# Mutations in an antibody Fv against a molybdopterin synthase sulfur carrier subunit

A tyrosine at the end of a helix is the only aromatic residue in the site studied here, on a bacterial molybdopterin synthase sulfur carrier subunit. The same helix carries several acidic residues and leads into a largely nonpolar loop. All structures were modeled, so every effect on binding is a prediction rather than a measurement.

Target sequence: MRIHIKYLVNIRELTGKKQEYVDFPNSSTLKDFADWLQEQYALVLPSRSIMTLLNGKNWNCYPEKIATKVQDGDEIVLFPPISGG

Starting Fv: VH: DVQLQESGPSLVKPSQTLSLTCSVTGDSVNSRGRSWIRKFPGNRLEYMGYVLRSGVTRYNPSLKSRISITRDTSKNQYYLDLNSVTTEDTATYYCANLAPRYWGQGTLVTVSA VL: DIVLTQSPATLSVTPGNSVSLSCRASQSVEDNLHWYQQKSHESPRLLIKYADRLMSGIPSRFRGRGRGTRFRLSINSVETEDFGMYFCQQRNGRLWTFGGGTKLEIK

Computed backbone of the complex, before any changes:
Amino acid sequence: MRIHIKYLVNIRELTGKKQEYVDFPNSSTLKDFADWLQEQYALVLPSRSIMTLLNGKNWNCYPEKIATKVQDGDEIVLFPPISGG
Amino acid sequence: DVQLQESGPSLVKPSQTLSLTCSVTGDSVNSRGRSWIRKFPGNRLEYMGYVLRSGVTRYNPSLKSRISITRDTSKNQYYLDLNSVTTEDTATYYCANLAPRYWGQGTLVTVSA
Amino acid sequence: DIVLTQSPATLSVTPGNSVSLSCRASQSVEDNLHWYQQKSHESPRLLIKYADRLMSGIPSRFRGRGRGTRFRLSINSVETEDFGMYFCQQRNGRLWTFGGGTKLEIK
Repeated sequence: MRIHIKYLVNIRELTGKKQEYVDFPNSSTLKDFADWLQEQYALVLPSRSIMTLLNGKNWNCYPEKIATKVQDGDEIVLFPPISGG
Repeated sequence: DVQLQESGPSLVKPSQTLSLTCSVTGDSVNSRGRSWIRKFPGNRLEYMGYVLRSGVTRYNPSLKSRISITRDTSKNQYYLDLNSVTTEDTATYYCANLAPRYWGQGTLVTVSA
Repeated sequence: DIVLTQSPATLSVTPGNSVSLSCRASQSVEDNLHWYQQKSHESPRLLIKYADRLMSGIPSRFRGRGRGTRFRLSINSVETEDFGMYFCQQRNGRLWTFGGGTKLEIK
């Protein structure tokens, strides 16, 4: 299955990309995505410094949290949190 | 099949710069992040630092004034330079990917007067 | 820095018996704790990632468990090829660190 990943703001500098499409095995989860991201870019998820949206919704809002299965055509967006301090 | 192979001197004198090369086969050196890890006598492992595919580097704070990790895509190699070495830098040096999952075979570097 | 303390430093076992190796973190690493094996004259080999995910090609007699600050690696019915060093690694902090290792040796 193919997942669309977007990197915003300073995340782009770490990955060297604005976006990419990545193939994952069927039945992959957000945990599998986090593992892939760490192996590719040394980024650690979950993280207070990186917001992770799955189809526009924070991963933490899903019942299965990090164990949420991803589906073909899903979009994941990574960006720094909007901070007041 | 991805292979990583360290090369460089086995003996370095104190105060000199230790320079090692990692030759990458089966993959492009800039296709993913690359790291250096060392194992001291007594089996302690230390993650020294890495260079991301973007070129961003991150170094162990204990080494950051002395360490440099660079790449040469035309030779498909990346390098470790460690300045001002002492006998405490005697270790087996490994090149690896980030996690790491793939490791080189390691090369012993002895720092001795 | 997150310090990982492995115990025991050396574990002697007769092949066929089961063992358990400990790794303790100075602060929570959640499940971002990984296990490596290093045999004599070889490079480290990743056995388990994320505390309990066995890598492809690693025998099922290896099992990891734990979360937070306490982790264990179990080997059921140790075989002669299992002797060597075992290291835990955390990847939760800004600096990724290894434990001091446990040497598994024949009794």

Numbering is sequential along each chain. Antibody residues are marked VH or VL, and unmarked residues belong to the target. In the starting design, the first lead, VH lay against Leu14, Tyr41 and Ala42, while VL faced Lys31, Asp32, Asp35 and Gln38. Each candidate was made from the current lead and compared with it.

Candidate 1 carried proline in place of VH Val56, tyrosine in place of VL Asn32, tryptophan in place of VL His34 and histidine in place of VL Tyr50. It came out behind in the prediction and could not be placed reliably on the target. VL Tyr50 had hydrogen-bonded to Gln38, while the other replaced residues only grazed the surface. No single cause could be identified.

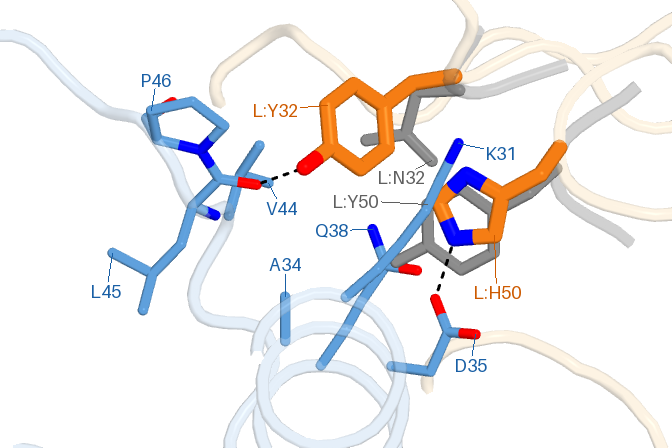
Histidine in place of VL Tyr50 and tyrosine in place of VL Asn32 near Asp35, Gln38 and Val44, with old side chains gray, new ones orange and target residues blue. In every panel, a dashed line is a polar contact in that particular model; a bond that most other predictions lack is treated as absent in the text.

Candidate 2, with proline in place of VH Ser54, leucine in place of VL Asp31 and glutamate in place of VL Arg53, was less likely to bind, by the model. Its position was uncertain. The mutations removed the groups that had bonded to the Glu13 and Leu14 backbone and formed salt bridges with Lys31 and Asp32, respectively.

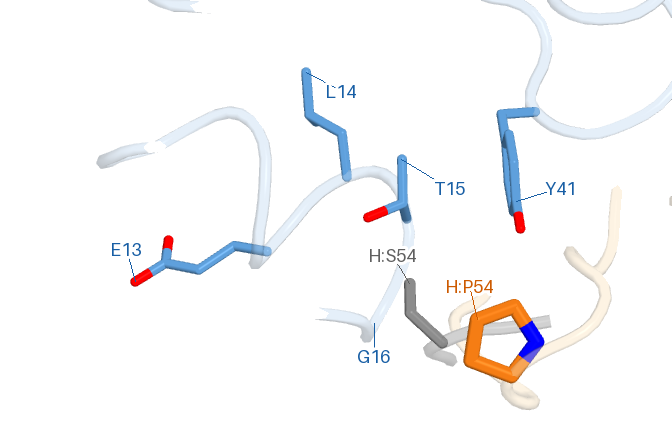
Proline in place of VH Ser54, near Glu13 and Leu14.

Candidate 3 changed VH alone: isoleucine in place of Tyr50, glutamine in place of Arg53, methionine in place of Ser54 and histidine in place of Leu98. It fell far behind in the prediction, with no dependable arrangement. Much of the surface covering Tyr41 and Ala42 had changed at once, and methionine lacked the serine's hydroxyl.

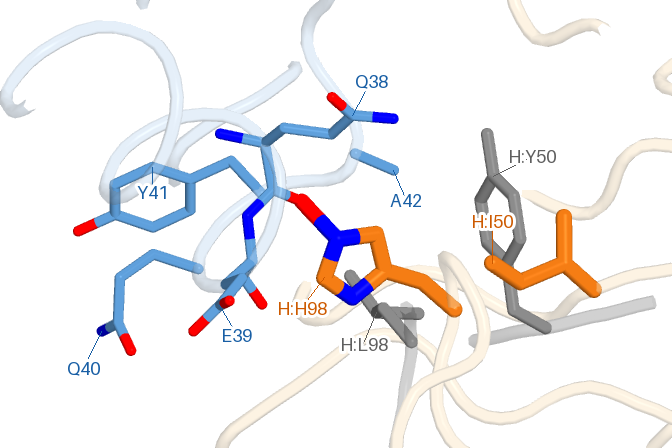
Histidine in place of VH Leu98 and isoleucine in place of VH Tyr50, near Tyr41 and Ala42.

Candidate 4 had phenylalanine in place of VH Leu52, asparagine in place of VH Ser54, leucine in place of VH Ala99 and aspartate in place of VL Arg91. By the model, it was much less likely to bind, and its orientation was unresolved. Larger residues may have crowded Leu14 and Tyr41, while an acid replaced the arginine that had bonded to Gln38.

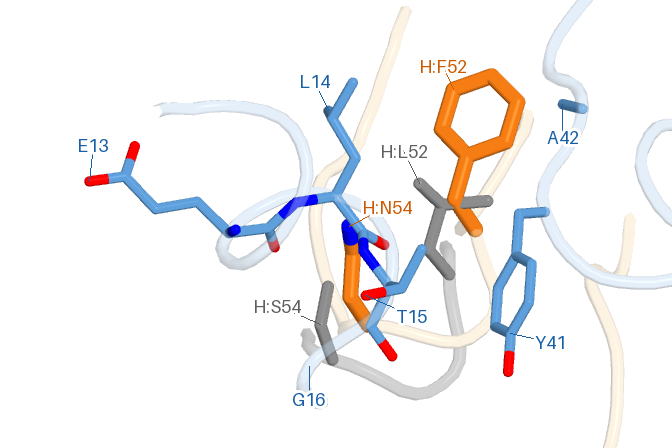
Asparagine in place of VH Ser54 and phenylalanine in place of VH Leu52 near Leu14 and Tyr41, laid onto the earlier design's pose.

Candidate 5 combined aspartate in place of VH Tyr50, glycine in place of VH Ser54, isoleucine in place of VH Leu98 and serine in place of VL Arg91. The prediction put it far behind, without a trustworthy complex. Smaller side chains probably left Ala42 and Gln38 poorly covered.

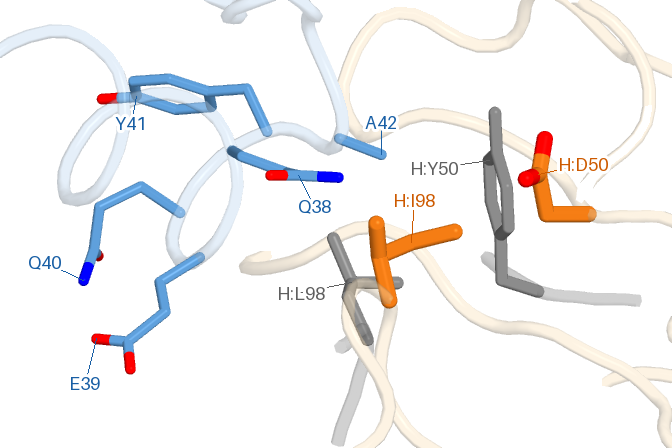
Isoleucine in place of VH Leu98 and aspartate in place of VH Tyr50, near Tyr41 and Ala42.

Candidate 6 introduced glutamine in place of VH Arg53, arginine in place of VL Asn32, glutamate in place of VL Gly93 and tyrosine in place of VL Trp96. It came out ahead in the prediction and became the current lead. VH Gln53 stayed against Tyr41, removed a positive charge near Lys17 and hydrogen-bonded to the Gln40 backbone. VL Arg32 and VL Glu93 reached Val44, although VL Tyr96 only brushed Gln38 and Ala42. Relief of repulsion plausibly helped, but was not tested alone.

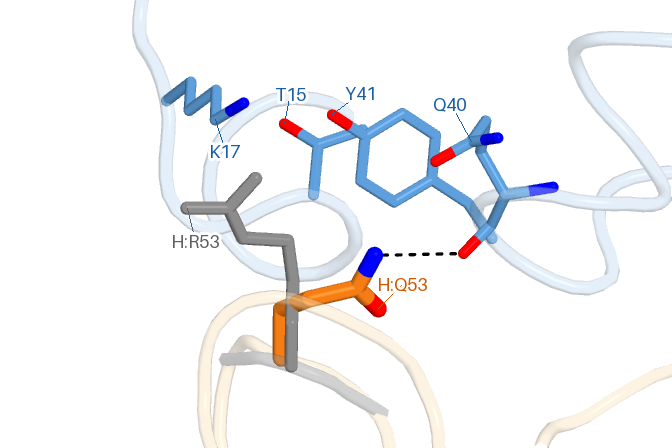
Glutamine in place of VH Arg53, near Lys17, Gln40 and Tyr41.

Candidate 7 altered VL with glutamate in place of Asp31, tyrosine in place of Lys49 and histidine in place of Tyr50. It was far less likely to bind, by the model, and had no reliable placement. Tyrosine could not reproduce the salt bridge from VL Lys49 to Glu39, one possible cause.

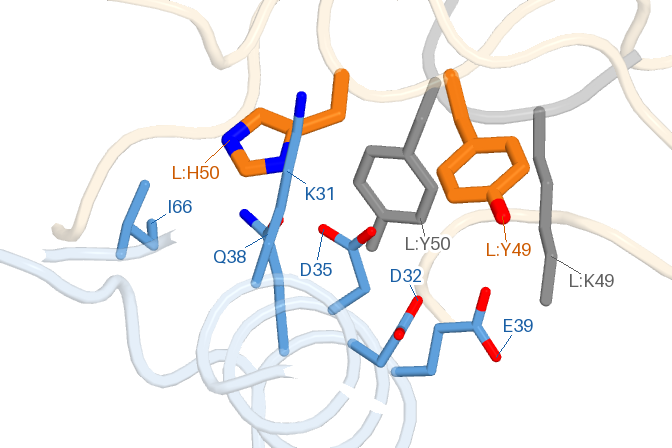
Histidine in place of VL Tyr50 and tyrosine in place of VL Lys49, near Asp35, Gln38 and Glu39.

Candidate 8, whose VL had glycine in place of Glu30, lysine in place of Arg53 and tyrosine in place of Arg94, came out about level in the prediction and was not retained. Lysine preserved the salt bridges to Asp32 and Asp35, and the other positions stayed off the target. VL Tyr50 gained contact with Glu39, while VL Glu93 left Val44.

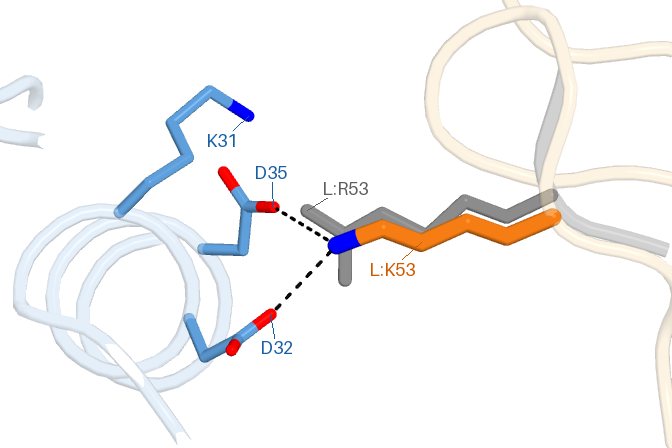
Lysine in place of VL Arg53, near Lys31, Asp32 and Asp35.

Candidate 9 had only lysine in place of VL Arg53. More likely to bind, by the model, it became the current lead. Both salt bridges persisted and VL Tyr50 settled against Glu39, although the lysine approached the like-charged Lys31. These contacts did not clearly explain the gain, which the additional mutations in candidate 8 had apparently offset.

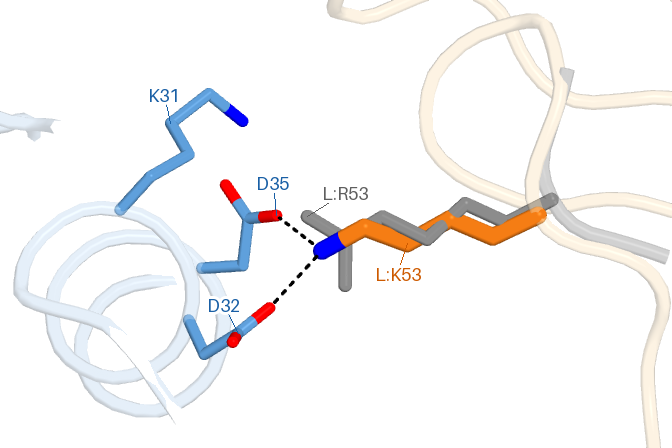
Lysine in place of VL Arg53, with Lys31, Asp32 and Asp35.

Candidate 10 carried threonine in place of VH Asn30, glycine in place of VH Arg32, tyrosine in place of VL Asn92 and serine in place of VL Glu93. It came out far behind in the prediction. Serine lost the contact with Val44, which tyrosine only skimmed. Neither VH position touched the target, yet VH Gln53 lost its bond to Gln40, suggesting an indirect effect.

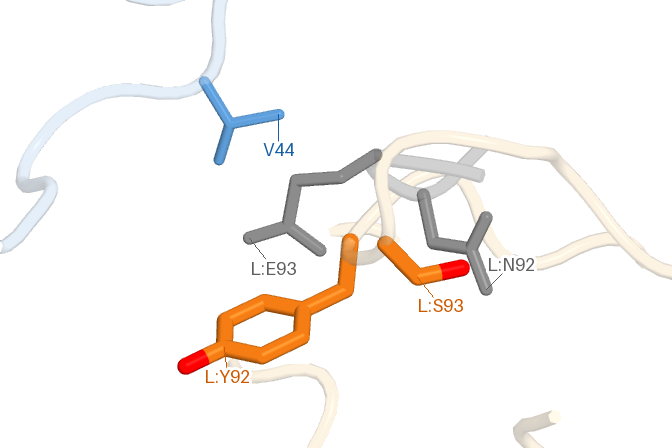
Tyrosine in place of VL Asn92 and serine in place of VL Glu93, near Val44.

Candidate 11 put glycine in place of both VH Ser54 and VH Leu98, and histidine in place of VL Lys49. Binding was much less likely, by the model, and no convincing complex emerged. A hydrogen-bonding hydroxyl, nonpolar cover for Tyr41 and Ala42, and the charge paired with Glu39 had been removed together.

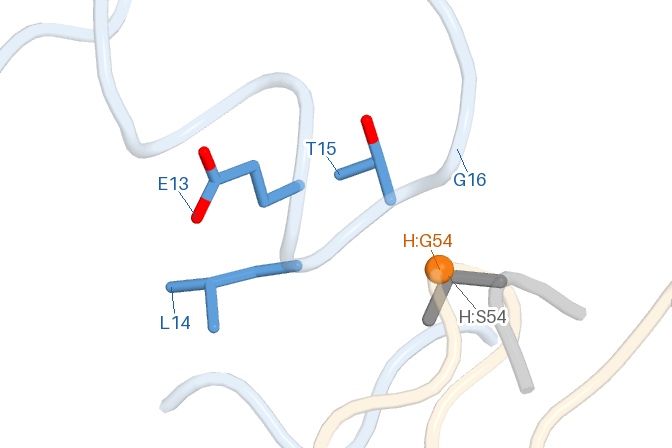
Glycine in place of VH Ser54, near Glu13 and Leu14.

Candidate 12 had glycine in place of VH Pro100, histidine in place of VL Tyr50 and tyrosine in place of VL Asn92. The prediction placed it ahead, making it the current lead. VL His50 lay along Asp35, Gln38 and Glu39, trading tyrosine's hydrogen bonds for one to Glu39. VL Tyr92 rested against Val44, and VL Arg32 gained a salt bridge to Asp35. VH Gly100 made no steady contact, and VH Leu98 withdrew from Tyr41 and Ala42. Both VL mutations had appeared in losing candidates, so their value probably depended on the accompanying changes.

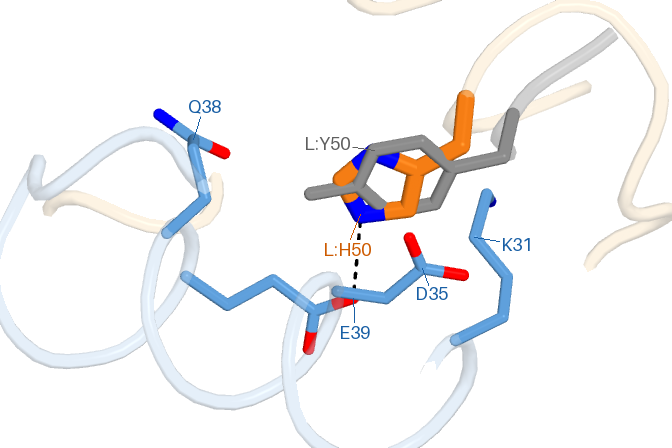
Histidine in place of VL Tyr50, near Asp35, Gln38 and Glu39.

Candidate 13, with histidine in place of the framework residue VL Lys49, was far less likely to bind, by the model. The salt bridge to Glu39 disappeared, as did the bonds from VL His50 to Glu39 and VL Arg32 to Asp35. VH Arg101 paired with Glu39 instead, evidently without compensating. Shorter and mostly uncharged, histidine seemed to lack the necessary reach and charge.

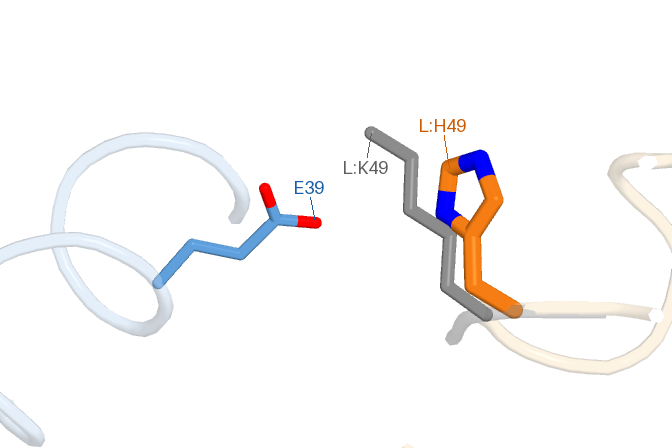
Histidine in place of VL Lys49, near Glu39.

Candidate 14 changed VL with tyrosine in place of His50, leucine in place of Arg91 and methionine in place of Arg94. It trailed far behind in the prediction. Tyrosine bonded to the Asp35 backbone rather than to Glu39, leucine kept the backbone bond to Gln38 but no longer lay against it, and methionine lost light contacts around Ala42. VL Tyr92 also left Val44.

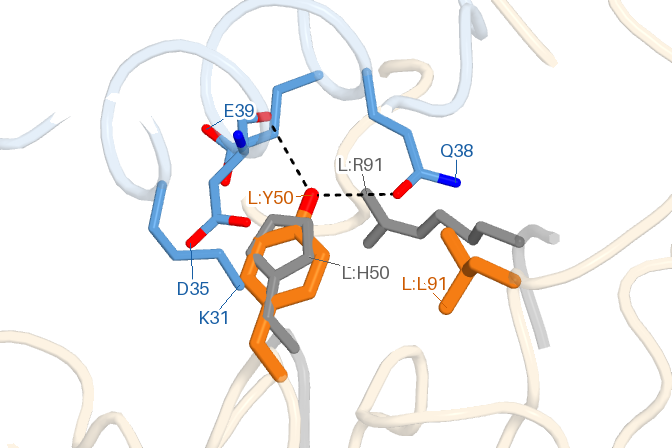
Tyrosine in place of VL His50 and leucine in place of VL Arg91, near Asp35, Gln38 and Glu39.

Candidate 15 had alanine in place of VH Leu52. By the model, this made binding far less likely and left the placement uncertain. Leucine had rested against Tyr41, and a methyl group was probably too small to cover that ring.

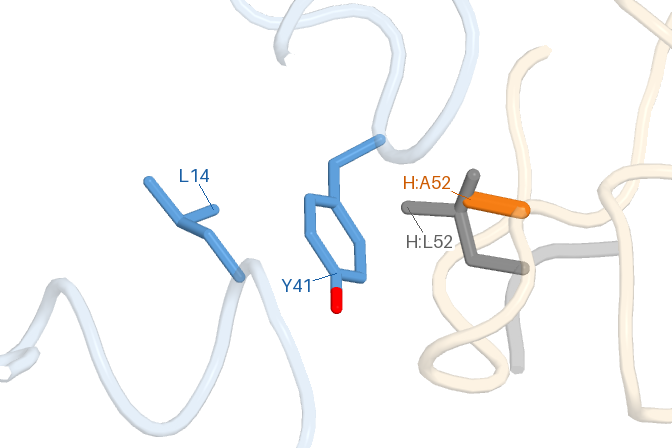
Alanine in place of VH Leu52, near Leu14 and Tyr41.

Candidate 16, with isoleucine in place of VH Tyr50, came out behind in the prediction. Isoleucine did not reach Ala42. Although VH Leu98 moved in, VH Leu52 left Tyr41 and hydrogen bonds to Gln38 and Gln40 were lost, suggesting that the ring had helped seat its neighbors.

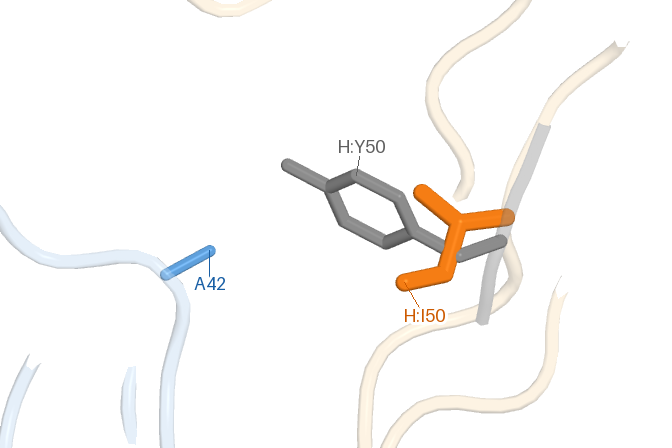
Isoleucine in place of VH Tyr50, near Ala42.

Candidate 17 altered the first VH loop with threonine in place of Asn30, alanine in place of Gly33 and tryptophan in place of Arg34. It was about as likely to bind, by the model, and was not retained. Only the alanine met the target, brushing Gln40, while VL Arg91 lost its backbone bond to Gln38.

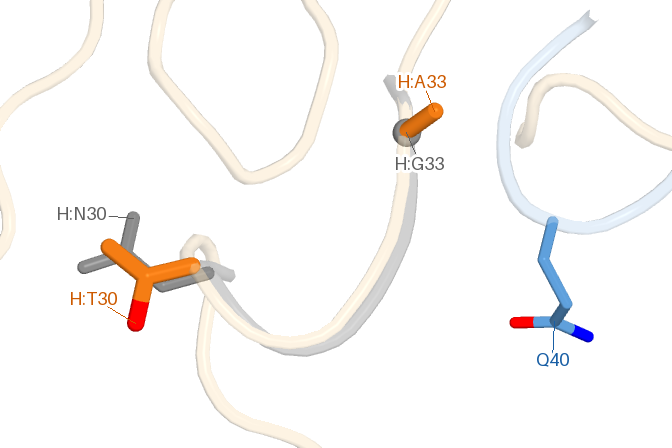
Alanine in place of VH Gly33 and threonine in place of VH Asn30, with Gln40.

The best design overall was candidate 12, which also carried the mutations of candidates 6 and 9. It came out far ahead of the start in the prediction, with a confidently modeled interface.

Final Fv: VH: DVQLQESGPSLVKPSQTLSLTCSVTGDSVNSRGRSWIRKFPGNRLEYMGYVLQSGVTRYNPSLKSRISITRDTSKNQYYLDLNSVTTEDTATYYCANLAGRYWGQGTLVTVSA VL: DIVLTQSPATLSVTPGNSVSLSCRASQSVEDRLHWYQQKSHESPRLLIKHADKLMSGIPSRFRGRGRGTRFRLSINSVETEDFGMYFCQQRYERLYTFGGGTKLEIK

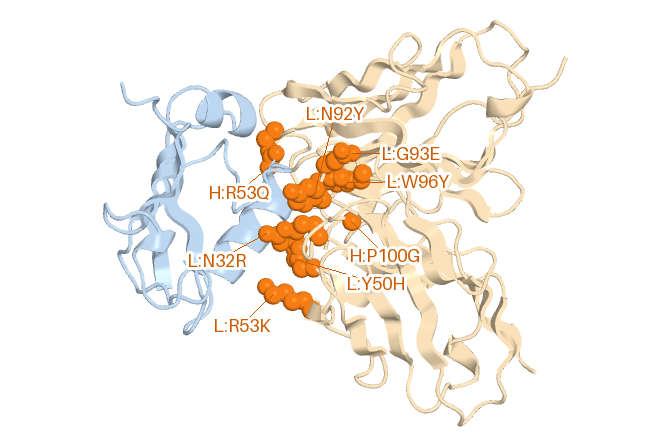
The final complex, with the target pale blue, the Fv pale orange and side chains that differ from the start as orange spheres.

The predictions favored nonpolar cover for Tyr41 and Ala42, with leucine at VH 52 and an aromatic ring at VH 50. For the acidic helix face, they favored long, positive side chains, with VL Lys49 opposite Glu39 and VL Lys53 opposite Asp32 and Asp35. Single mutations supported these choices. Evidence from combined mutations also favored VH Gln53 and VH Ser54 as neutral partners for the target backbone, VL His50 and VL Arg91 around Gln38 and Glu39, VL Arg32 at Asp35, and VL Tyr92 against Val44. The predictions argued against shrinking VH Leu52, removing the VH Tyr50 ring or giving up the charge of VL Lys49 and, less directly, against replacing VH Ser54 or placing a positive charge near Lys17.